This site asks a binder to satisfy the backbone and charged side chains of a strand while also covering neighbouring helices that mix greasy and polar groups. The target is a bacterial nucleoid-associated protein of the YbaB/EbfC family, and the binder is a nanobody, numbered sequentially along its chain. However plausible, all structures and binding effects here are computed, not measured.

Target: MTSLSQAKDLFRMQREAKKVRKLLKKIHVEAEAEGVKVVVNGEQEVVSIEIAEEVPRESIAPRLIDALNRALKKAQVVAAEQMQGVLGDMGLPTEEGMRGLGK

Starting binder: QVQLVESGGGLVQAGGSLKVSCAASGRTSSNLPTAWFRQAPGKEREFVSGISSSGSTYYADSVKGRFTISRDNTKNTVSLQMDSLKPEDTAVYYCAASSGDLGWASEPQLYKYWGQGTQVTVSS

Co-folded model of the target and the binder:
Amino acid sequence: MTSLSQAKDLFRMQREAKKVRKLLKKIHVEAEAEGVKVVVNGEQEVVSIEIAEEVPRESIAPRLIDALNRALKKAQVVAAEQMQGVLGDMGLPTEEGMRGLGK
Amino acid sequence: QVQLVESGGGLVQAGGSLKVSCAASGRTSSNLPTAWFRQAPGKEREFVSGISSSGSTYYADSVKGRFTISRDNTKNTVSLQMDSLKPEDTAVYYCAASSGDLGWASEPQLYKYWGQGTQVTVSS
Repeated sequence: MTSLSQAKDLFRMQREAKKVRKLLKKIHVEAEAEGVKVVVNGEQEVVSIEIAEEVPRESIAPRLIDALNRALKKAQVVAAEQMQGVLGDMGLPTEEGMRGLGK
Repeated sequence: QVQLVESGGGLVQAGGSLKVSCAASGRTSSNLPTAWFRQAPGKEREFVSGISSSGSTYYADSVKGRFTISRDNTKNTVSLQMDSLKPEDTAVYYCAASSGDLGWASEPQLYKYWGQGTQVTVSS
């Protein structure tokens, strides 16, 4: 066991993880529910919400909840797909390997 | 297995208009998420506009209201209509495409397929 070799590996992994997080913020995914459109990024942040003029006021909240939940779920899938090559180049597990971990 | 070929670049005077097109070929589904990037001399490649698989369009702030992205599925082509051109729009314009249900991405490395670029020059 070499502590210097382990330390170098940890620094490299930490640096690569920061790169991945930066790239995830640049991935954008959309969903829509009857005139309510949302965009979220690969870090699960809401980027924009657009509500069409004809959407009734009482429908805004339920449609927004639906669109956001679908967009956030889709973002996990799309981010994994987009990052598959990038993760492989960095020596990190791919989506297929990560999927086997039960999450 | 997707090949992208840009066309329509050229020289135009400031205030003029130009349309660049990106034809996709190969064994692909239509409606690939497609984007235009541009690169001016000495600068990094920057996002210009994108169109998602659902047809939603996105624009960099610097081109909003002047540029319009569109898709023609019968020709498997994505086009960028550029109006009110400025000398600052001078660049090589690249089309890029992704495989997946991407809305848009602002980083070039997040796109899998690239064309070779077309030069747009706007004279004052």

At the start, the binder's CDR2 loop hydrogen-bonds to target Glu30 and Lys37. Its CDR3 loop pairs with the target backbone at Lys26 and His28 and reaches Leu23, Ile27, Lys74 and Gln82. All swaps are in the binder.

## Step 1: Leu102

With leucine 102 to isoleucine, binding is expected to decrease relative to the starting design. Leu102 only grazes target Ile27, His28, Val78 and Gln82, and the variant cannot be placed reliably, so contacts do not explain the loss.

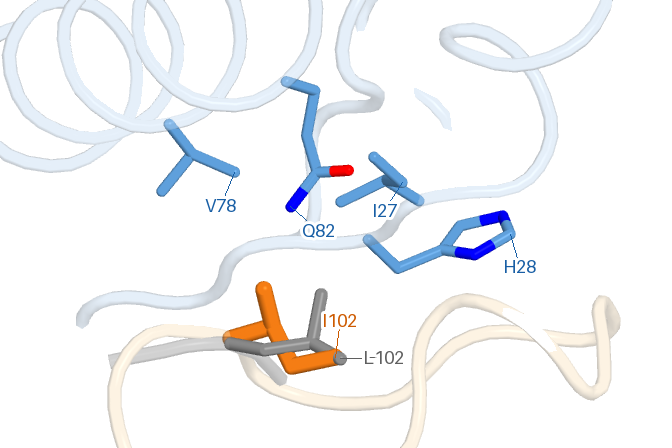
Leucine 102 (gray) to isoleucine (orange), with target Ile27, His28, Val78 and Gln82 (blue). Dashes in these pictures mark polar contacts in a single prediction; the text goes by what most predictions agree on, which may be fewer bonds.

## Step 2: Ser56, Tyr58, Leu102

With serine 56 to phenylalanine, tyrosine 58 to serine and leucine 102 to isoleucine, predicted binding falls far behind the running best. Ser56 and Tyr58 hydrogen-bond to target Glu30, and Tyr58 also to Lys37. Losing those bonds may contribute, but no dependable pose emerges.

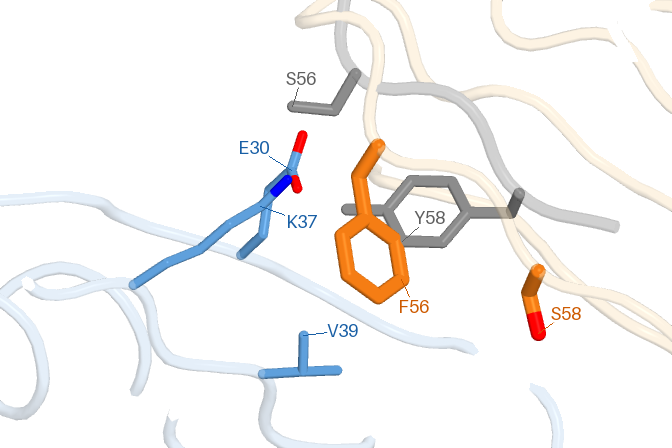
Serine 56 to phenylalanine and tyrosine 58 to serine, with target Glu30, Lys37 and Val39.

## Step 3: Leu110

In silico, leucine 110 to phenylalanine should raise affinity, and the swap is kept. Leu110 rests against target Lys26 and Ile27, whereas Phe110 spans Leu23, Ile27, Gln82 and Met83. The ring probably fills this largely nonpolar patch better, although binder Glu107 and Gln109 leave target Leu23.

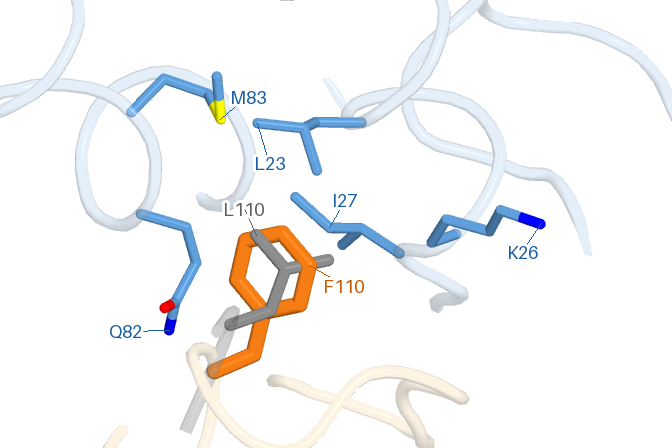
Leucine 110 to phenylalanine, with target Leu23, Ile27, Gln82 and Met83.

## Step 4: Asp101

With aspartate 101 to proline, binding is expected to decrease sharply. Asp101 lies against target Lys74, and the variant has no reliable placement. Proline removes a complementary charge and may distort the loop.

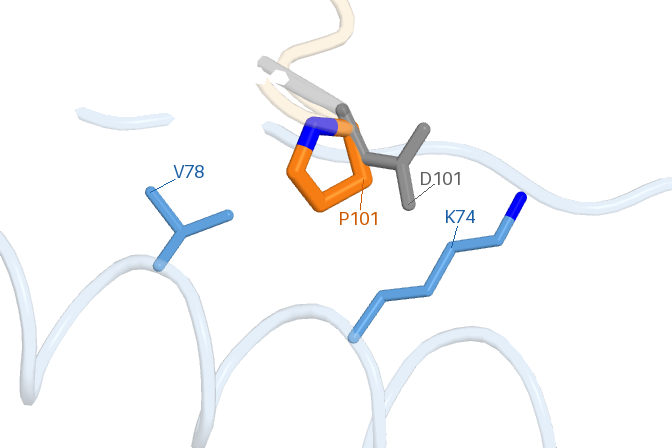
Aspartate 101 to proline, with target Lys74 and Val78.

## Step 5: Ala105

Modelled binding by the alanine 105 to isoleucine variant trails the running best badly. Ala105 brushes target Lys26, Ile27 and His28. The new pose is uncertain, but a branched side chain may crowd that stretch.

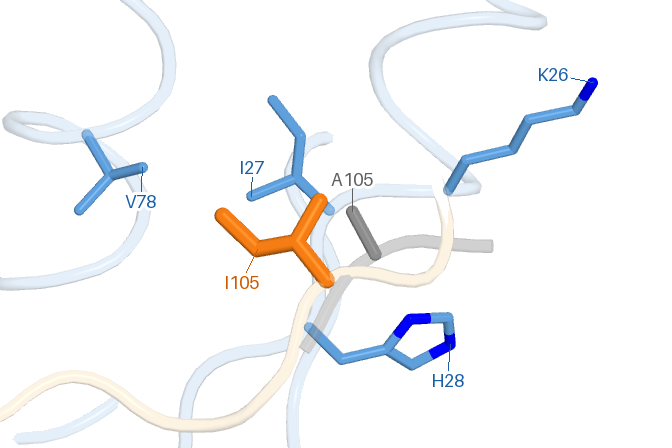
Alanine 105 to isoleucine, with target Lys26, Ile27 and His28.

## Step 6: Phe110

In silico, phenylalanine 110 to tyrosine should lower affinity. Of the ring's target partners only Ile27 remains, and binder Gly103 and Trp104 lose hydrogen bonds to target His28. The added hydroxyl seems ill suited to the greasy patch.

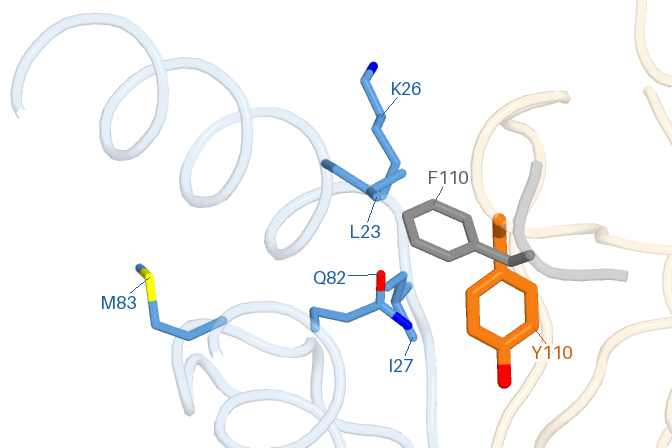
Phenylalanine 110 to tyrosine, with target Leu23, Ile27, Gln82 and Met83.

## Step 7: Ser99, Gly103, Phe110

With serine 99 to glycine, glycine 103 to asparagine and phenylalanine 110 to leucine, binding is expected to drop steeply. No clear pose results. Giving up the ring from step 3 probably costs something, but the swaps cannot be separated.

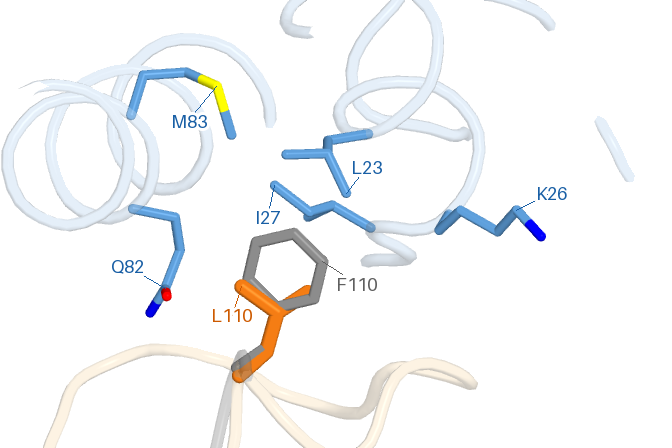
Phenylalanine 110 to leucine, with target Leu23, Ile27, Gln82 and Met83.

## Step 8: Ala105

Predicted binding by the alanine 105 to serine variant surpasses the running best, so Ser105 joins Phe110. Where alanine makes only glancing contact, serine hydrogen-bonds to the target Lys26 backbone and packs against Ile27, which plausibly explains the gain. The pose also shifts: binder Leu102 replaces Asp101 against target Lys74, and binder Gly103 and Trp104 lose hydrogen bonds to target His28.

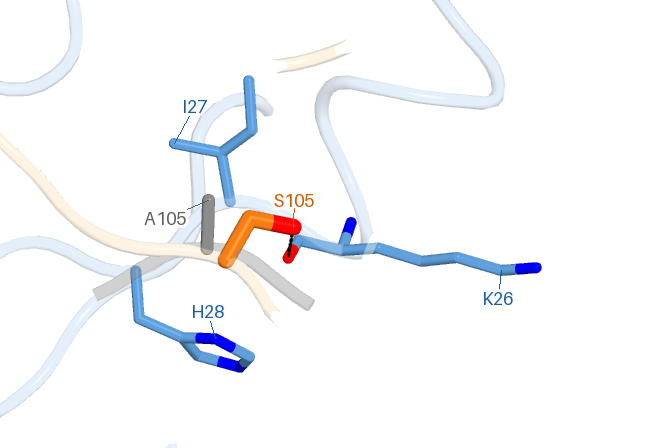
Alanine 105 to serine, with target Lys26, Ile27 and His28.

## Step 9: Ser105

In silico, serine 105 to arginine should lower affinity greatly. The hydroxyl that bonds to target Lys26 is gone, and no trustworthy pose remains. A long cation probably fits poorly beside this lysine-rich stretch.

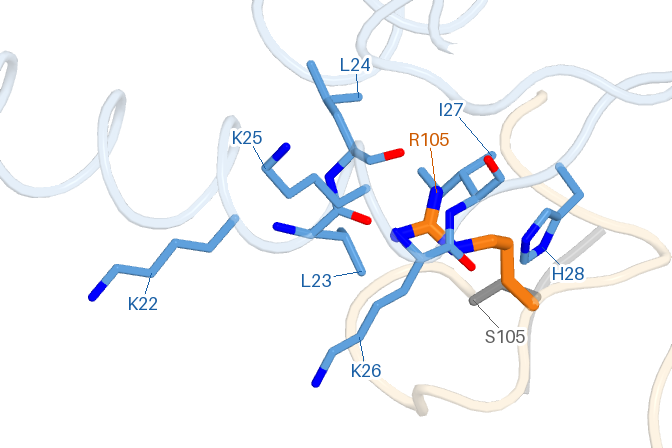
Serine 105 to arginine, laid onto the earlier pose, with target Lys22 through His28.

## Step 10: Gly103, Ser105, Phe110

With glycine 103 to tryptophan, serine 105 to alanine and phenylalanine 110 to leucine, binding is expected to decrease sharply. The variant cannot be placed with confidence. It undoes both earlier gains near target Ile27, so tryptophan cannot be singled out.

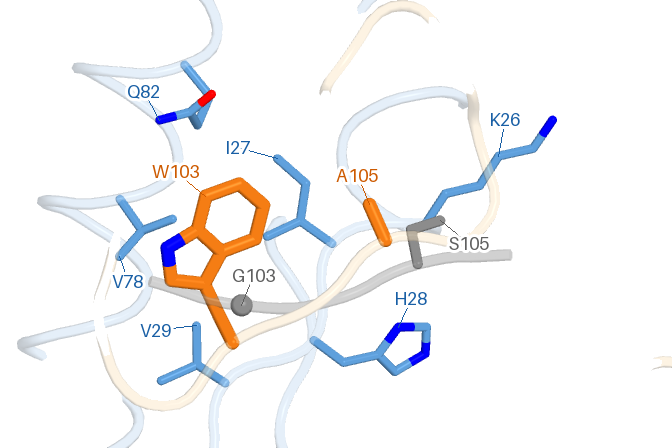
Glycine 103 to tryptophan and serine 105 to alanine, with target Lys26 through Val29.

## Step 11: Ser98, Gly103, Ser105

With serine 98 to leucine, glycine 103 to tyrosine and serine 105 to alanine, modelled binding lags far behind the running best. Of the replaced residues, only Ser105 holds the target steadily at this stage. Its loss may matter, but the new pose is unresolved.

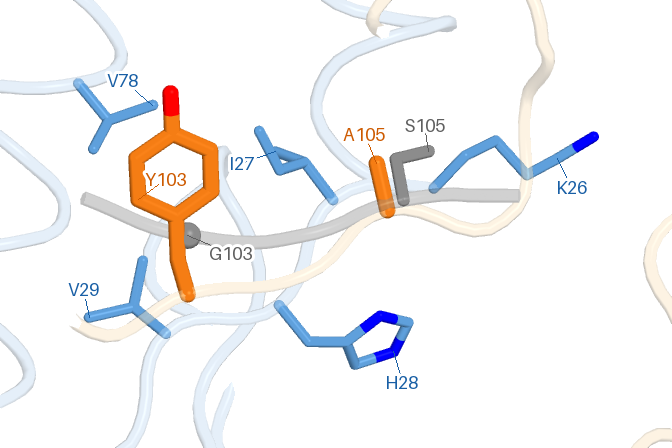
Glycine 103 to tyrosine and serine 105 to alanine, with target Lys26 through Val29.

## Step 12: Gly103

In silico, glycine 103 to arginine should lower affinity greatly. Gly103 skims target His28, Val29 and Val78, and the variant finds no dependable pose. A charged group may be unwelcome beside those valines.

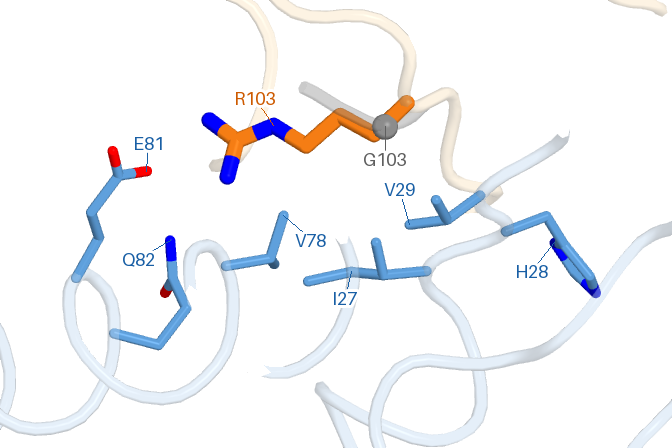
Glycine 103 to arginine, with target His28, Val29, Val78 and Glu81.

## Step 13: Ser54

With serine 54 to glycine, binding is expected to stay about level with the running best, which keeps serine. The hydrogen bond to target Glu30 disappears, perhaps cheaply because other CDR2 hydroxyls serve the same carboxylate.

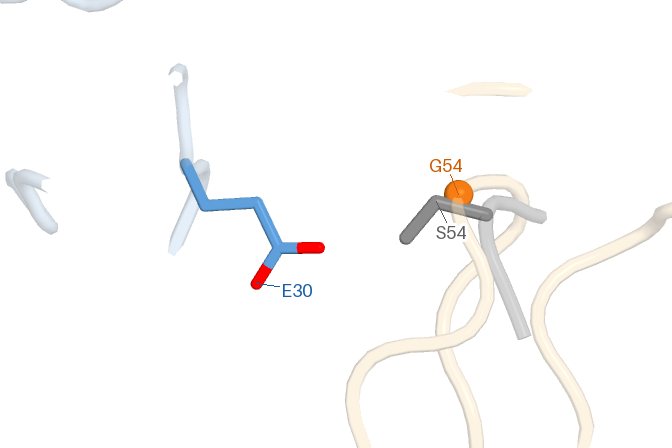
Serine 54 to glycine, with target Glu30.

## Step 14: Ser54, Ser56, Gly100

With serine 54 to histidine, serine 56 to aspartate and glycine 100 to tyrosine, predicted binding trails the running best by a wide margin. Both serines hydrogen-bond to target Glu30, which aspartate could repel. Without a reliable pose or separate swaps, the cause stays open.

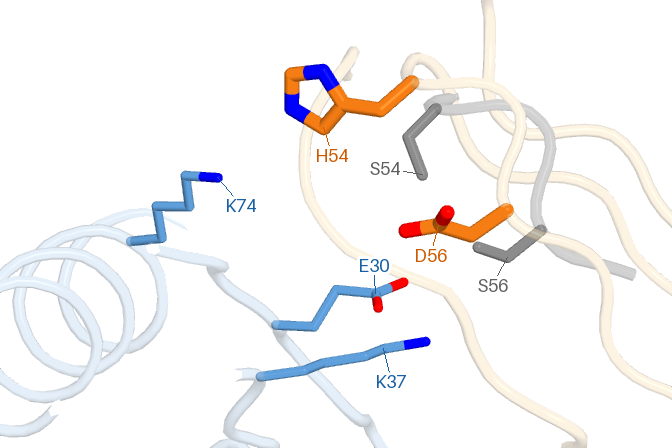
Serine 54 to histidine and serine 56 to aspartate, with target Glu30, Lys37 and Lys74.

## Step 15: Ser99

In silico, serine 99 to threonine should raise affinity, and it is carried forward. Ser99 has no lasting contact, whereas the Thr99 backbone hydrogen-bonds to target Gln82, as does binder Ser98. Binder Asp101 returns to target Lys74, and binder Leu102 moves to target Ile27. The branched side chain may act indirectly by steadying the loop.

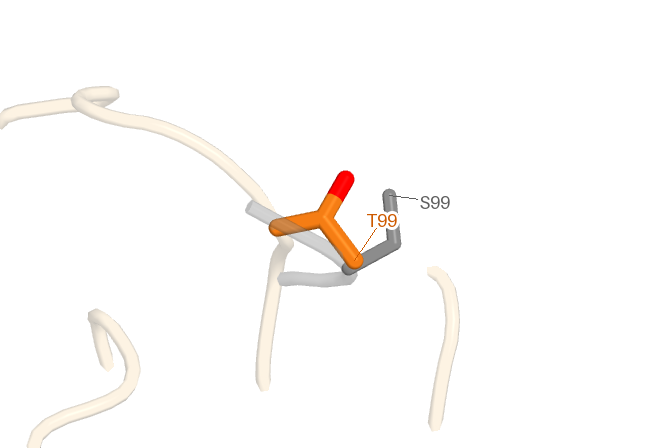
Serine 99 to threonine, with the old binder laid onto the new pose.

## Step 16: Ser56, Ser106, Phe110

With serine 56 to threonine, serine 106 to aspartate and phenylalanine 110 to valine, binding is expected to fall steeply. Val110 keeps target Leu23 and Ile27 but misses Gln82 and Met83, and binder Ser98 and Thr99 release Gln82. These losses apparently outweigh a new hydrogen bond from Thr56 to target Lys37 and a salt bridge from binder Glu107 to target Lys26.

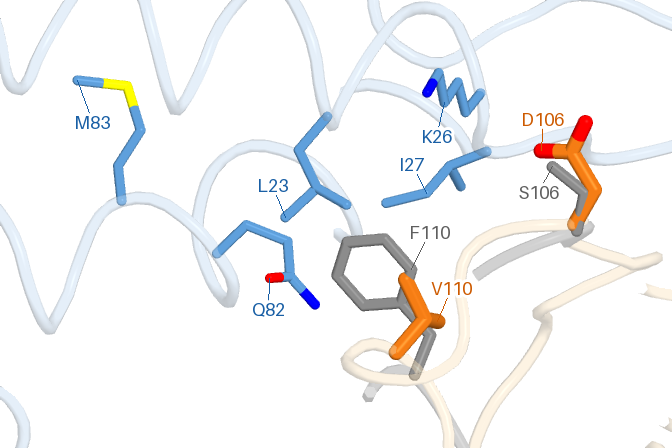
Phenylalanine 110 to valine and serine 106 to aspartate, with target Leu23, Lys26, Ile27 and Met83.

## Step 17: Ser52, Thr57, Gly103

With serine 52 to alanine, threonine 57 to alanine and glycine 103 to phenylalanine, predicted binding surpasses the running best, and all are kept. Phe103 retains the backbone bond to target His28 that glycine has by now regained, and adds packing against Val29, Glu30 and Val39. Binder positions 52 and 58 lose hydrogen bonds to target Glu30, while 57 makes no steady contact either way. The ring is a plausible contributor, but no variant isolates it.

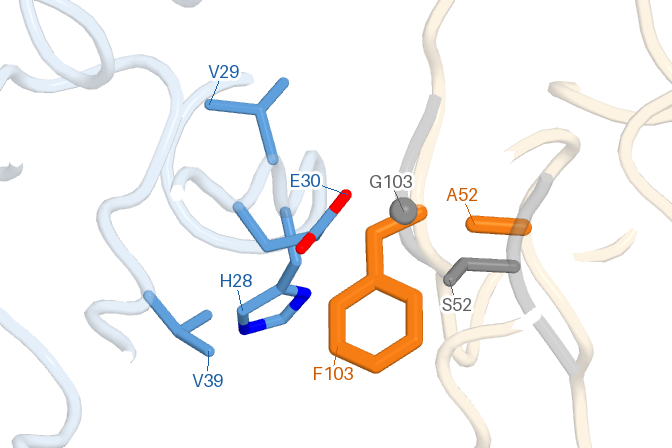
Glycine 103 to phenylalanine and serine 52 to alanine, with target His28, Val29, Glu30 and Val39.

## What the predictions favor

The step 17 design is the overall best and is predicted to bind far better than the start. It carries Ala52, Ala57, Thr99, Phe103, Ser105 and Phe110.

Final binder: QVQLVESGGGLVQAGGSLKVSCAASGRTSSNLPTAWFRQAPGKEREFVSGIASSGSAYYADSVKGRFTISRDNTKNTVSLQMDSLKPEDTAVYYCAASTGDLFWSSEPQFYKYWGQGTQVTVSS

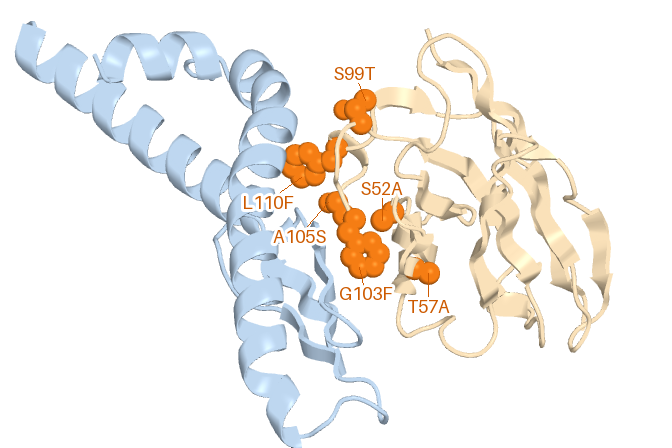
The final complex, with the target pale blue, the binder pale orange and the changed side chains as orange spheres.

The predictions favor a CDR3 whose backbone pairs with target His28 through positions 103 and 104, with nonpolar rings on either side. Phenylalanine at 110 covers target Leu23, Ile27, Gln82, Met83 and Val86, and is preferred to leucine or tyrosine. Phenylalanine also fits at 103, over target Val29 and Val39, although tryptophan, tyrosine and asparagine there appear only in combinations that fare poorly.

Among the binder's polar positions, the predictions favor a small hydroxyl at 105 for the target Lys26 backbone, Ser98 and Thr99 for target Gln82, and CDR2 hydroxyls around target Glu30, though not every one is needed. They argue against isoleucine or arginine at 105, arginine at 103, proline at 101 and isoleucine at 102, and more tentatively against an acidic or bulky residue at 56.